A minibinder on a face that is part grease, part amide, part acid: a tetratricopeptide repeat protein from Variovorax

How does one small protein satisfy a surface that asks for three kinds of chemistry at once? The target here is a tetratricopeptide repeat protein from Variovorax, and the sequence shown may be only one domain of it. Proteins of this family are built from repeated pairs of helices and often serve as docking surfaces for other proteins. The site in question mixes oily side chains, which want to be buried, with amides, which want hydrogen-bonding partners, and acids, which want positive charge.

Target sequence: MHDGLEPEGGPELRSDAISLEAAIAMTGISKRTLWRRVSDGTIAKHKEDARGRAMLAFAQIVGLIKLELSDEDLHMIVKADSGDANAQADVGGMFFVAGRFDAAVYWFDLAAAQGSADAMQWLGNCHASGLGVPKDDSLAIMWIAKAASLGHPVACQQIQGMRAGCSEP

Starting binder, 87 residues: MSREDIIEAFFFTAESLFDLIRGPKDLEELLERYSEYFEEFEELLEEEIESTNDPETRRFFRRVLLQFKGVHRLLVHALEEREKRRR

A model of the two together, with the target as the first chain:
């Protein structure tokens, strides 16, 4: 942290941190470039979190995401980065709707690893269409089937549609 | 908004995704049909989100709305990709 930077941006802005990996995913800025901005003082580095992750001042990352984000969206991103699977799926969906498919898949992968049926259904759609991942119909079916097995209502209907299509010419 | 309305919307969404994956005969018609359905449903969902006092109910409706917006984005992207292939 450089002496010339303003240390105060408000209580909420100063207290929030975001992991380096989430910052990379959401901004599309390389690890090397983010560290250069830390060294030149445009991005403040925080202490590592309890998991040993490199943490950056979220207030200075927000503008680099280049999306219009409400205060509620910002709180949800911090919650998602702290490990909340529902928040991760929702933040992923937010990036998906914005057309930021690589960022969306980053969050969906984290949520799906924690058993989020919503994220699994999103990943199925991503693989089916090649958004943020290579197009792969087999992986799409696998993810949709997993979501359906957990009771995801759209995934259940997707599986039933696939079965009906197989029965008919 | 009734439970039947939500269930019907899930059926419609799943059918739209299935049509997209199979390769729709008329992608513009699929997108148009989806958009017309979604516009009315979106307004109802936004009203529910604004009016509910229960945080869990609000989160549920937000996720439903987000899913519908995501499918719309998929359909738009599919059309954009077809246009790129034409050069």
């Amino acid at each position: 942290m450089h002496d010339g930077l303003e240390p105060e941006g408000g209580p909420e802005l100063r207290s929030d941190a975001i992991s380096l990996e989430a910052a990379i995913a959401m901004t599309g800025i390389s690890k090397r470039t983010l560290w250069r901005r830390v060294s030149d003082g445009t991005i403040a580095k925080h202490k590592e979190d309890a998991r040993g992750r490199a943490m950056l001042a979220f207030a200075q990352i927000v503008g680099l995401i280049k999306l219009e984000l409400s205060d509620e969206d910002l709180h949800m991103i911090v919650k998602a980065d702290s490990g909340d699977a529902n928040a991760q799926a929702d933040v992923g969906g937010m990036f998906f709707v914005a057309g930021r498919f690589d960022a969306a898949v980053y969050w969906f992968d984290l949520a799906a690893a924690q058993g989020s049926a919503d994220a699994m259904q999103w990943l199925g759609n991503c693989h089916a269409s090649g958004l943020g991942v290579p197009k792969d119909d087999s992986l799409a079916i696998m993810w949709i089937a997993k979501a359906a097995s957990l009771g995801h209502p759209v995934a259940c209907q997707q599986i039933q549609g696939m079965r009906a299509g197989c029965s008919e010419p | 908004m009734s439970r039947e309305d939500i269930i019907e919307a899930f059926f419609f969404t799943a059918e739209s995704l299935f049509d997209l994956i199979r390769g729709p005969k008329d992608l513009e018609e699929l997108l148009e049909r989806y958009s017309e359905y979604f516009e009315e449903f979106e307004e109802l969902l936004e009203e529910e989100i604004e009016s509910t006092n229960d945080p869990e109910t609000r989160r549920f409706f937000r996720r439903v709305l987000l899913q519908f917006k995501g499918v719309h984005r998929l359909l738009v992207h599919a059309l954009e990709e077809r246009e790129k292939r034409r050069r």

On the target, F96, V97, F101, L131 and V154 supply the oily patches, N125, Q121, Q157 and Q158 the amides, and E72, D90 and D118 the acids. The binder met them with two helices. From helix 1, F10 lay against V154 and P153, F11 and A14 against Q157, L17 against N125, and F18 against G161 and M162. From helix 3, R62 and R63 formed salt bridges with E72 and D118, Q67 hydrogen-bonded to Q121, and L66, K69, R73, L74 and H77 covered the oily stretch from G93 to L131.

Everything here, structures and outcomes alike, was computed by a model and not measured in a laboratory. Each trial made two changes to the current lead, so an outcome belongs to the pair.

Trial 1. The changes were F to I at position 18, on helix 1, and L to K at position 74, on helix 3. Computed binding went down sharply, and the start stayed the current lead. L74 had packed against the target's F96, N125 and L131; K74 kept F96 and L131 but lost N125. I18 exchanged G161 and M162 for Q158. A likely reason is that lysine brought a charge to a largely oily pocket, though the change at 18 may have contributed.

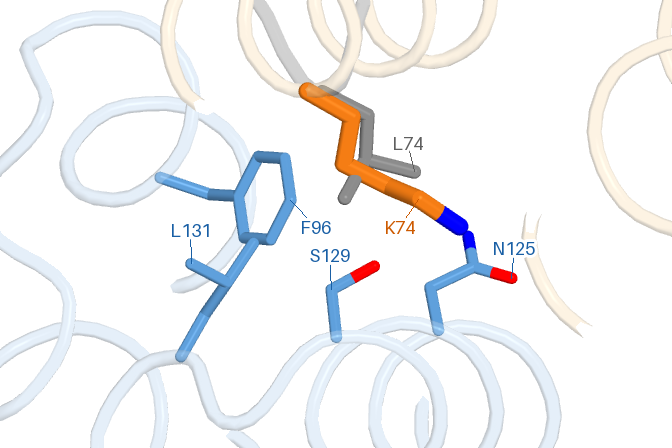
L to K at position 74, near target residues F96, N125, S129 and L131; the old side chain is gray, the new one orange and the target's residues blue. These views use one predicted model apiece and draw its polar contacts as dashes; the text goes by what most predictions agree on, which may be fewer bonds.

Trial 2. Helix 1 took both changes: F to V at position 11 and L to Y at position 17. The pair scored below the current lead, which was kept. V11 still touched the target's Q157, with a smaller side chain. Y17 gained a hydrogen bond to N125 and contact with Q158, while I21 lost A128 and Q67 lost V154. Perhaps the bulk of tyrosine disturbed its neighbors; the new hydrogen bond, at any rate, did not rescue the pair.

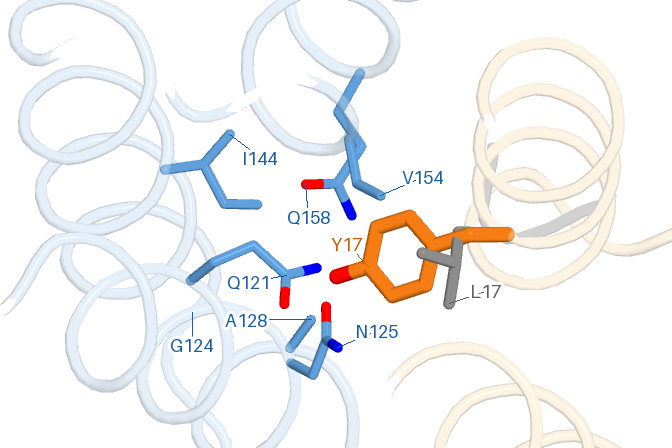
L to Y at position 17, with target residues including Q121, N125, V154 and Q158.

Trial 3. Two neighbors on helix 3 were changed, L to F at position 66 and Q to Y at position 67. The pair was predicted to be strongly damaging, and the current lead was unchanged. F66 left the target's D90 and G93 for M94. Y67 kept the hydrogen bond to Q121 and the contact with V154, and added W122. Contact at 67 actually grew, so the contacts alone do not explain the drop; the extra aromatic bulk may have fitted poorly.

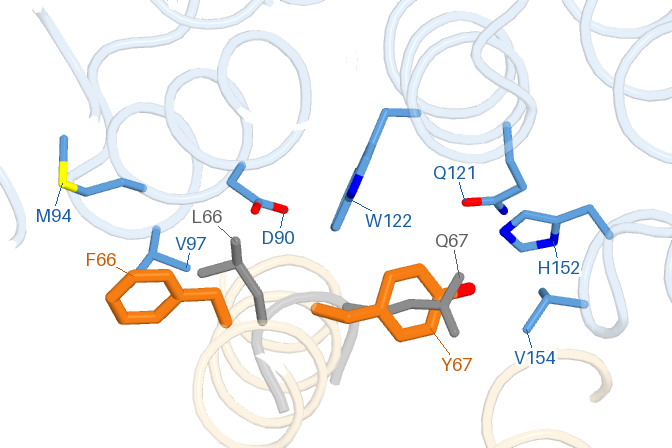
L to F at position 66 and Q to Y at position 67, with target residues including D90, M94, Q121, W122 and V154.

Trial 4. A became G at position 14 on helix 1, and G became A at position 70 on helix 3. The modelled interface deteriorated, so the current lead stood. A14 had rested on the target's Q157 and Q158, and G14 made only faint contact there. A70, by contrast, gained F96 and W122. The likeliest weakness is at 14, where glycine has no side chain to fill the space, but the two changes were not separated.

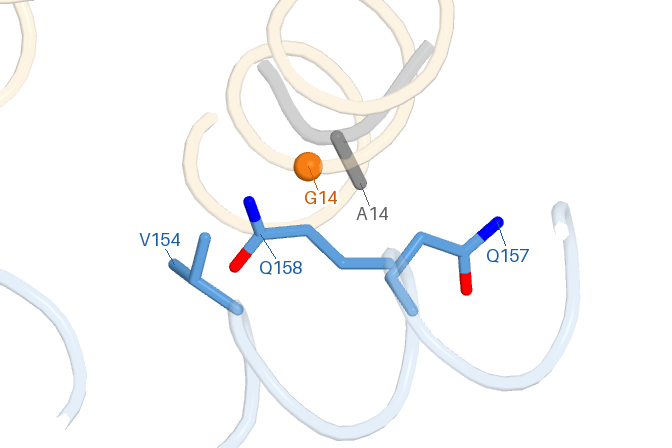
A to G at position 14, with target residues V154, Q157 and Q158.

Trial 5. This time L went to Y at position 66 on helix 3, and R to A at position 85, near the binder's end. Affinity was expected to be reduced, and the current lead remained. Neither R85 nor A85 had a steady contact with the target, so suspicion falls on 66. There Y66 gave up D90, held G93 and reached M94 and V97. More contact did not mean a better score, and tyrosine's polar, bulky ring may suit this spot less than leucine.

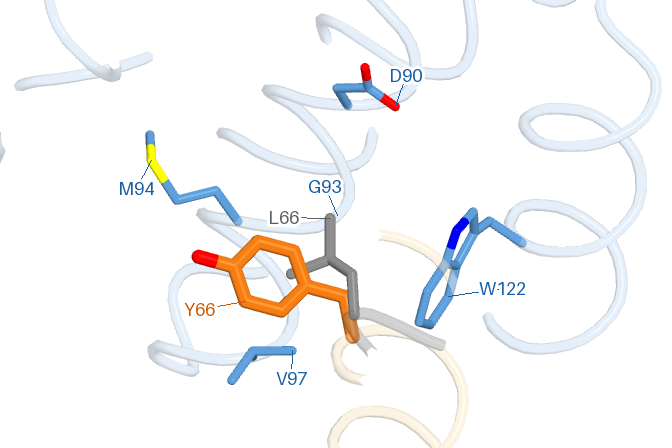
L to Y at position 66, with target residues D90, G93, M94, V97 and W122.

Trial 6. The changes were F to Q at position 18 on helix 1 and L to V at position 79 on helix 3. The modelled interface improved, and this design became the current lead. F18 had packed on the target's G161 and M162; Q18 kept only G161. Position 79 had no steady target contact before or after. The contacts do not show where the gain came from, though a polar side chain may cost less than phenylalanine where little oily surface is covered.

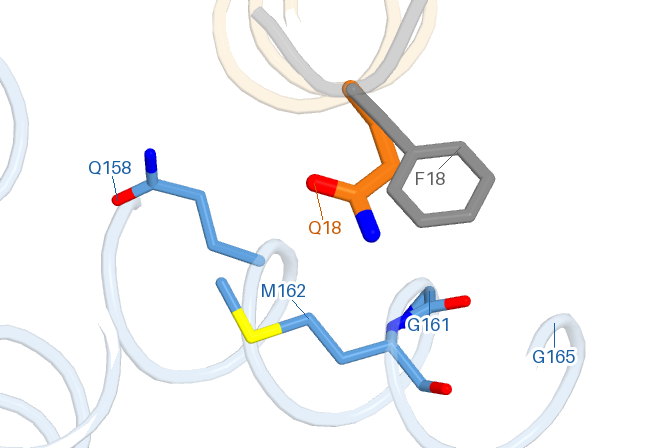
F to Q at position 18, with target residues Q158, G161, M162 and G165.

Trial 7. With Q18 and V79 now carried forward, L was changed to I at position 17 and L to Y at position 66. The result scored below the current lead, which did not move. I17 only grazed the target's N125, where L17 had packed. Y66 lost D90 and G93 and lightly brushed M94 and W122. Both positions slackened, so either could be responsible; isoleucine is as oily as leucine, which points to shape more than polarity at 17.

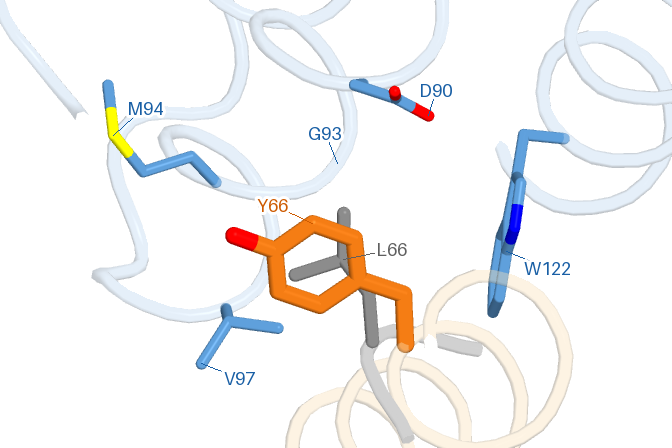
L to Y at position 66, with target residues D90, G93, M94, V97 and W122.

Trial 8. Helix 1 received A to E at position 14 and R to N at position 22. Computed binding went down by a wide margin, leaving the current lead in place. A14 had packed on the target's Q157, and E14 had no steady contact. R22 had hydrogen-bonded through its side chain to the backbone of G161, a bond the shorter N22 did not make. F10 also lost P153, and L17 lost N125. A larger, charged side chain at 14 probably sat badly against this close surface.

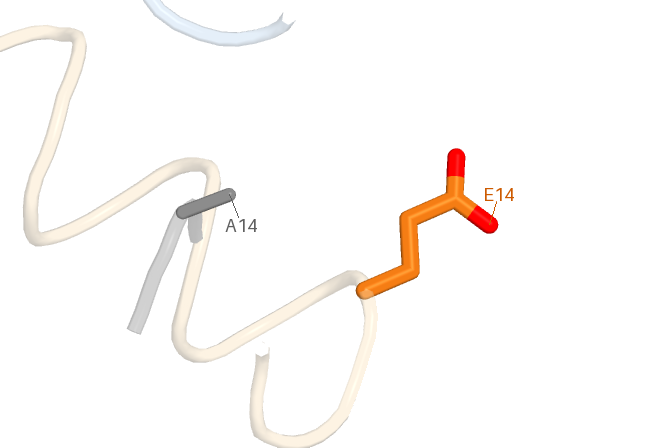
A to E at position 14, with the old binder laid onto the new pose; no target residue is close enough to be drawn.

Trial 9. L was replaced by R at position 20 on helix 1, and K by E at position 69 on helix 3. The pair was predicted to be highly damaging, and the current lead held. Yet the direct contacts hardly changed: position 20 only skimmed the target's S129 before and after, and position 69 stayed against V97. R63 lost N86. Each change altered charge, which may matter, but the contacts do not account for so large a fall.

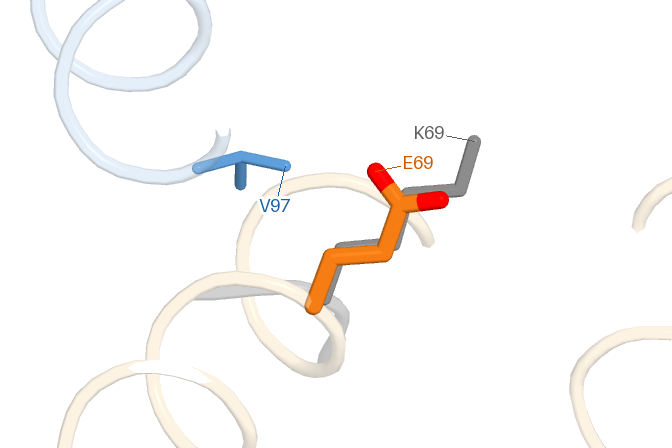
K to E at position 69, with target residue V97.

Trial 10. Here Q became D at position 18 and L became R at position 74. The design scored far below the current lead, which was retained. R74 packed on the target's F96 and N125 and hydrogen-bonded to S129, more than L74 had managed. D18, however, lost G161, and the whole binder shifted in its pose. As with lysine earlier, a charge beside the oily F96 may have been costly, though D18 brought a charge of its own.

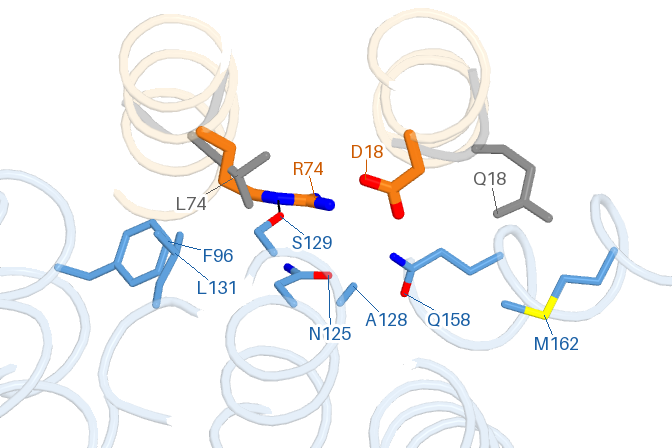
L to R at position 74 and Q to D at position 18, with target residues including F96, N125, S129, L131 and M162.

Trial 11. Both changes fell on arginines of helix 3: R to K at position 62 and R to V at position 73. Computed binding stayed about level, so the pair was tolerated but not carried forward. K62 kept the salt bridge with the target's E72. V73 lost the hydrogen bond that R73's side chain had made to the backbone of V97, but still packed on F96, V97 and F101. Oily contact may have made up for the missing bond.

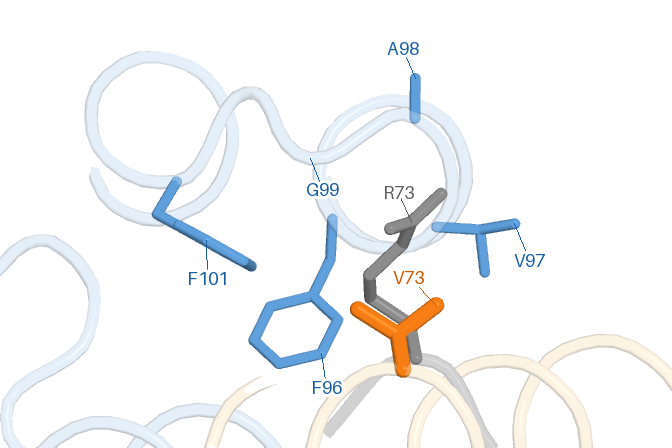
R to V at position 73, with target residues F96, V97, A98, G99 and F101.

Trial 12. On helix 1, L went to F at position 17 and L to M at position 20. A large drop followed in the modelled interface, and the current lead was kept. F17 held the target's N125 and added Q158, while M20 still did little more than graze S129. Elsewhere R63 lost D90 and N86, and R73 lost V97. The larger ring at 17 may have crowded the interface, but M20 cannot be excluded.

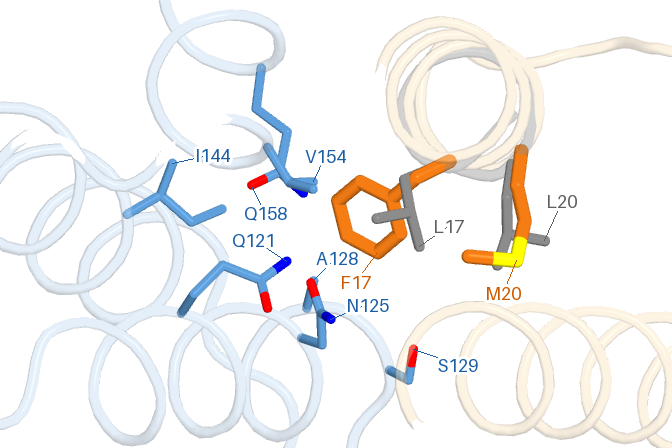
L to F at position 17 and L to M at position 20, with target residues including Q121, N125, S129, V154 and Q158.

Trial 13. Helix 3 gained two aromatic rings, through Q to F at position 67 and R to W at position 73. Affinity was expected to be greatly reduced, and the current lead survived. F67 packed on the target's Q121, W122 and V154 but could no longer hydrogen-bond to Q121. W73 lost F96 and the bond to the backbone of V97, and picked up G99. An oily ring leaves the amide of Q121 without its partner, which is one plausible cost.

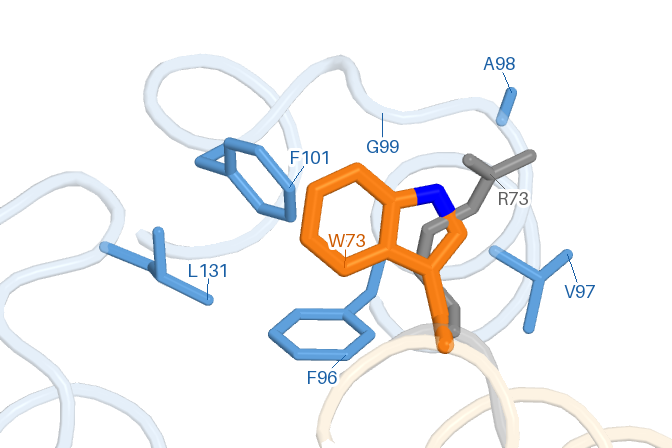
R to W at position 73, with target residues F96, V97, A98, G99, F101 and L131.

Trial 14. The changes were R to N at position 22 and K to F at position 69. Together they scored below the current lead, which stayed. N22 again lacked the hydrogen bond to the backbone of the target's G161. F69 packed on V97 just as K69 had. The lost bond is the clearest difference, and asparagine's shorter reach may explain it, but F69 could also have been harmful.

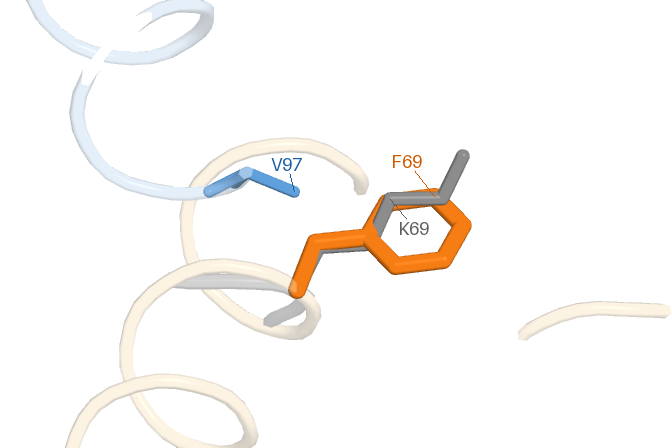
K to F at position 69, with target residue V97.

Trial 15. A became V at position 14 and L became Y at position 66. The modelled interface deteriorated, and the current lead was not replaced. V14 kept the target's Q157, but neighboring F11 lost it. Y66 gave up D90 for M94 and V97, and R63 lost its salt bridge with D90. Valine's extra bulk at 14 may have nudged F11 aside; Y66 is an equally good suspect.

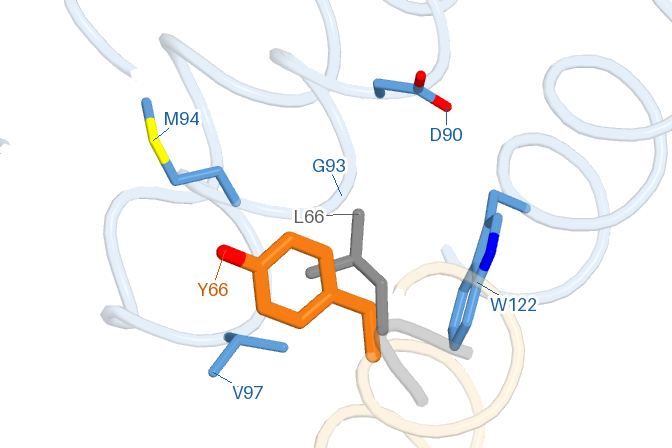
L to Y at position 66, with target residues D90, G93, M94, V97 and W122.

Trial 16. This pair was L to V at position 17 and R to K at position 73. Computed binding went down, and the current lead carried on. V17 merely brushed the target's N125 and Q158. K73 still packed on F96 and F101, but lost V97 and the hydrogen bond to its backbone. Valine is smaller than leucine and probably filled less of the space, while lysine kept the charge without keeping all of arginine's contacts.

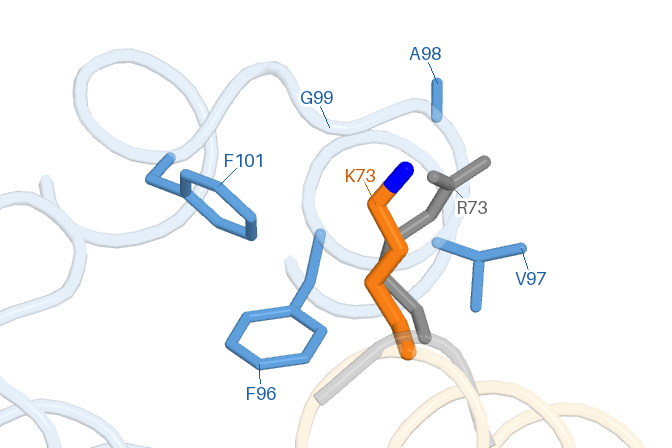
R to K at position 73, with target residues F96, V97, A98, G99 and F101.

Trial 17. F was changed to Y at position 11 on helix 1, and K to V at position 69 on helix 3. The outcome was a steep fall below the current lead, which remained. Y11 still packed on the target's Q157 and V69 on V97, so the changed residues kept their partners. R63 and L66 both lost D90. The contacts leave most of this fall unexplained.

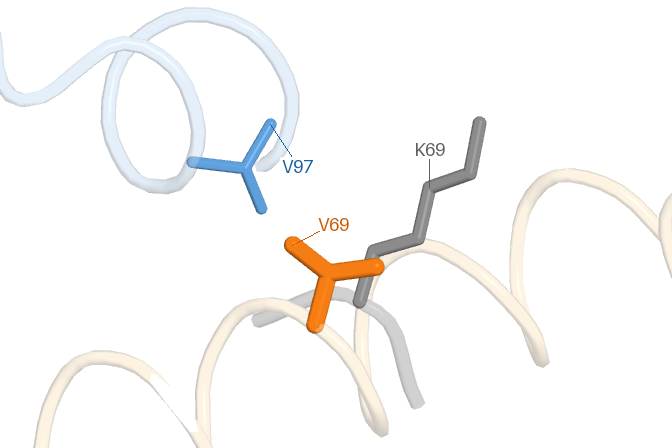
K to V at position 69, with target residue V97.

Trial 18. Two oily residues of helix 3 were exchanged for others, L to I at position 66 and L to M at position 74. The pair was predicted to be advantageous, and it became the current lead. I66 left the target's D90, kept G93 and gained V97 and W122. M74 held F96 and added N125 and L131. Both side chains stayed uncharged and oily, which probably suits these surroundings, though the gain cannot be divided between them.

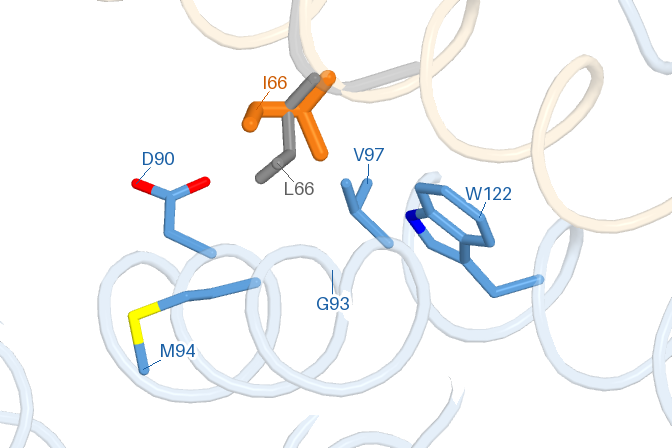
L to I at position 66, with target residues D90, G93, M94, V97 and W122.

That last design was the overall best, scoring above the start. It carries four changes: F to Q at 18, L to I at 66, L to M at 74 and L to V at 79.

Final binder: MSREDIIEAFFFTAESLQDLIRGPKDLEELLERYSEYFEEFEELLEEEIESTNDPETRRFFRRVLIQFKGVHRMLVHAVEEREKRRR

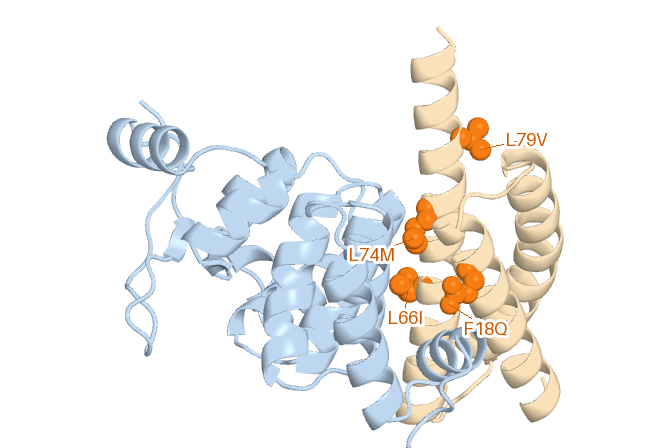
The whole final complex, target pale blue and binder pale orange, with the side chains that differ from the start as orange spheres.

So what does this target want from a binder? The predictions favor an oily, uncharged seam along helix 3. At 66, facing the target's G93, V97 and W122, isoleucine or leucine is preferred; every design with tyrosine or phenylalanine there scored lower. At 74, beside F96, N125 and L131, methionine or leucine fits, and both designs with a positive charge fell far. These lessons come from paired changes, so they are strong hints and not isolated effects.

Around that seam, polar partners matter. Q67 answers the target's Q121, and both aromatic replacements came with large losses. R62 and R63 face E72 and D118, and lysine at 62 appeared tolerable. R73 spans F96, V97 and F101; valine there was tolerated, while the designs with lysine or tryptophan scored lower. K69 is best left alone: glutamate, phenylalanine and valine all appeared in weaker designs, for reasons the contacts do not reveal.

On helix 1, the predictions favor a small alanine at 14 against Q157 and Q158, since glycine, valine and glutamate all came with losses. Leucine at 17 beside N125 and phenylalanine at 11 beside Q157 also outlasted every substitute tried, and R22 is worth keeping for its bond to the backbone of G161. Glutamine at 18 came with a gain, whereas isoleucine and aspartate there sat in designs that fell far. The broadest caution is that added contact is no guarantee: several larger side chains touched more of the target and still scored worse.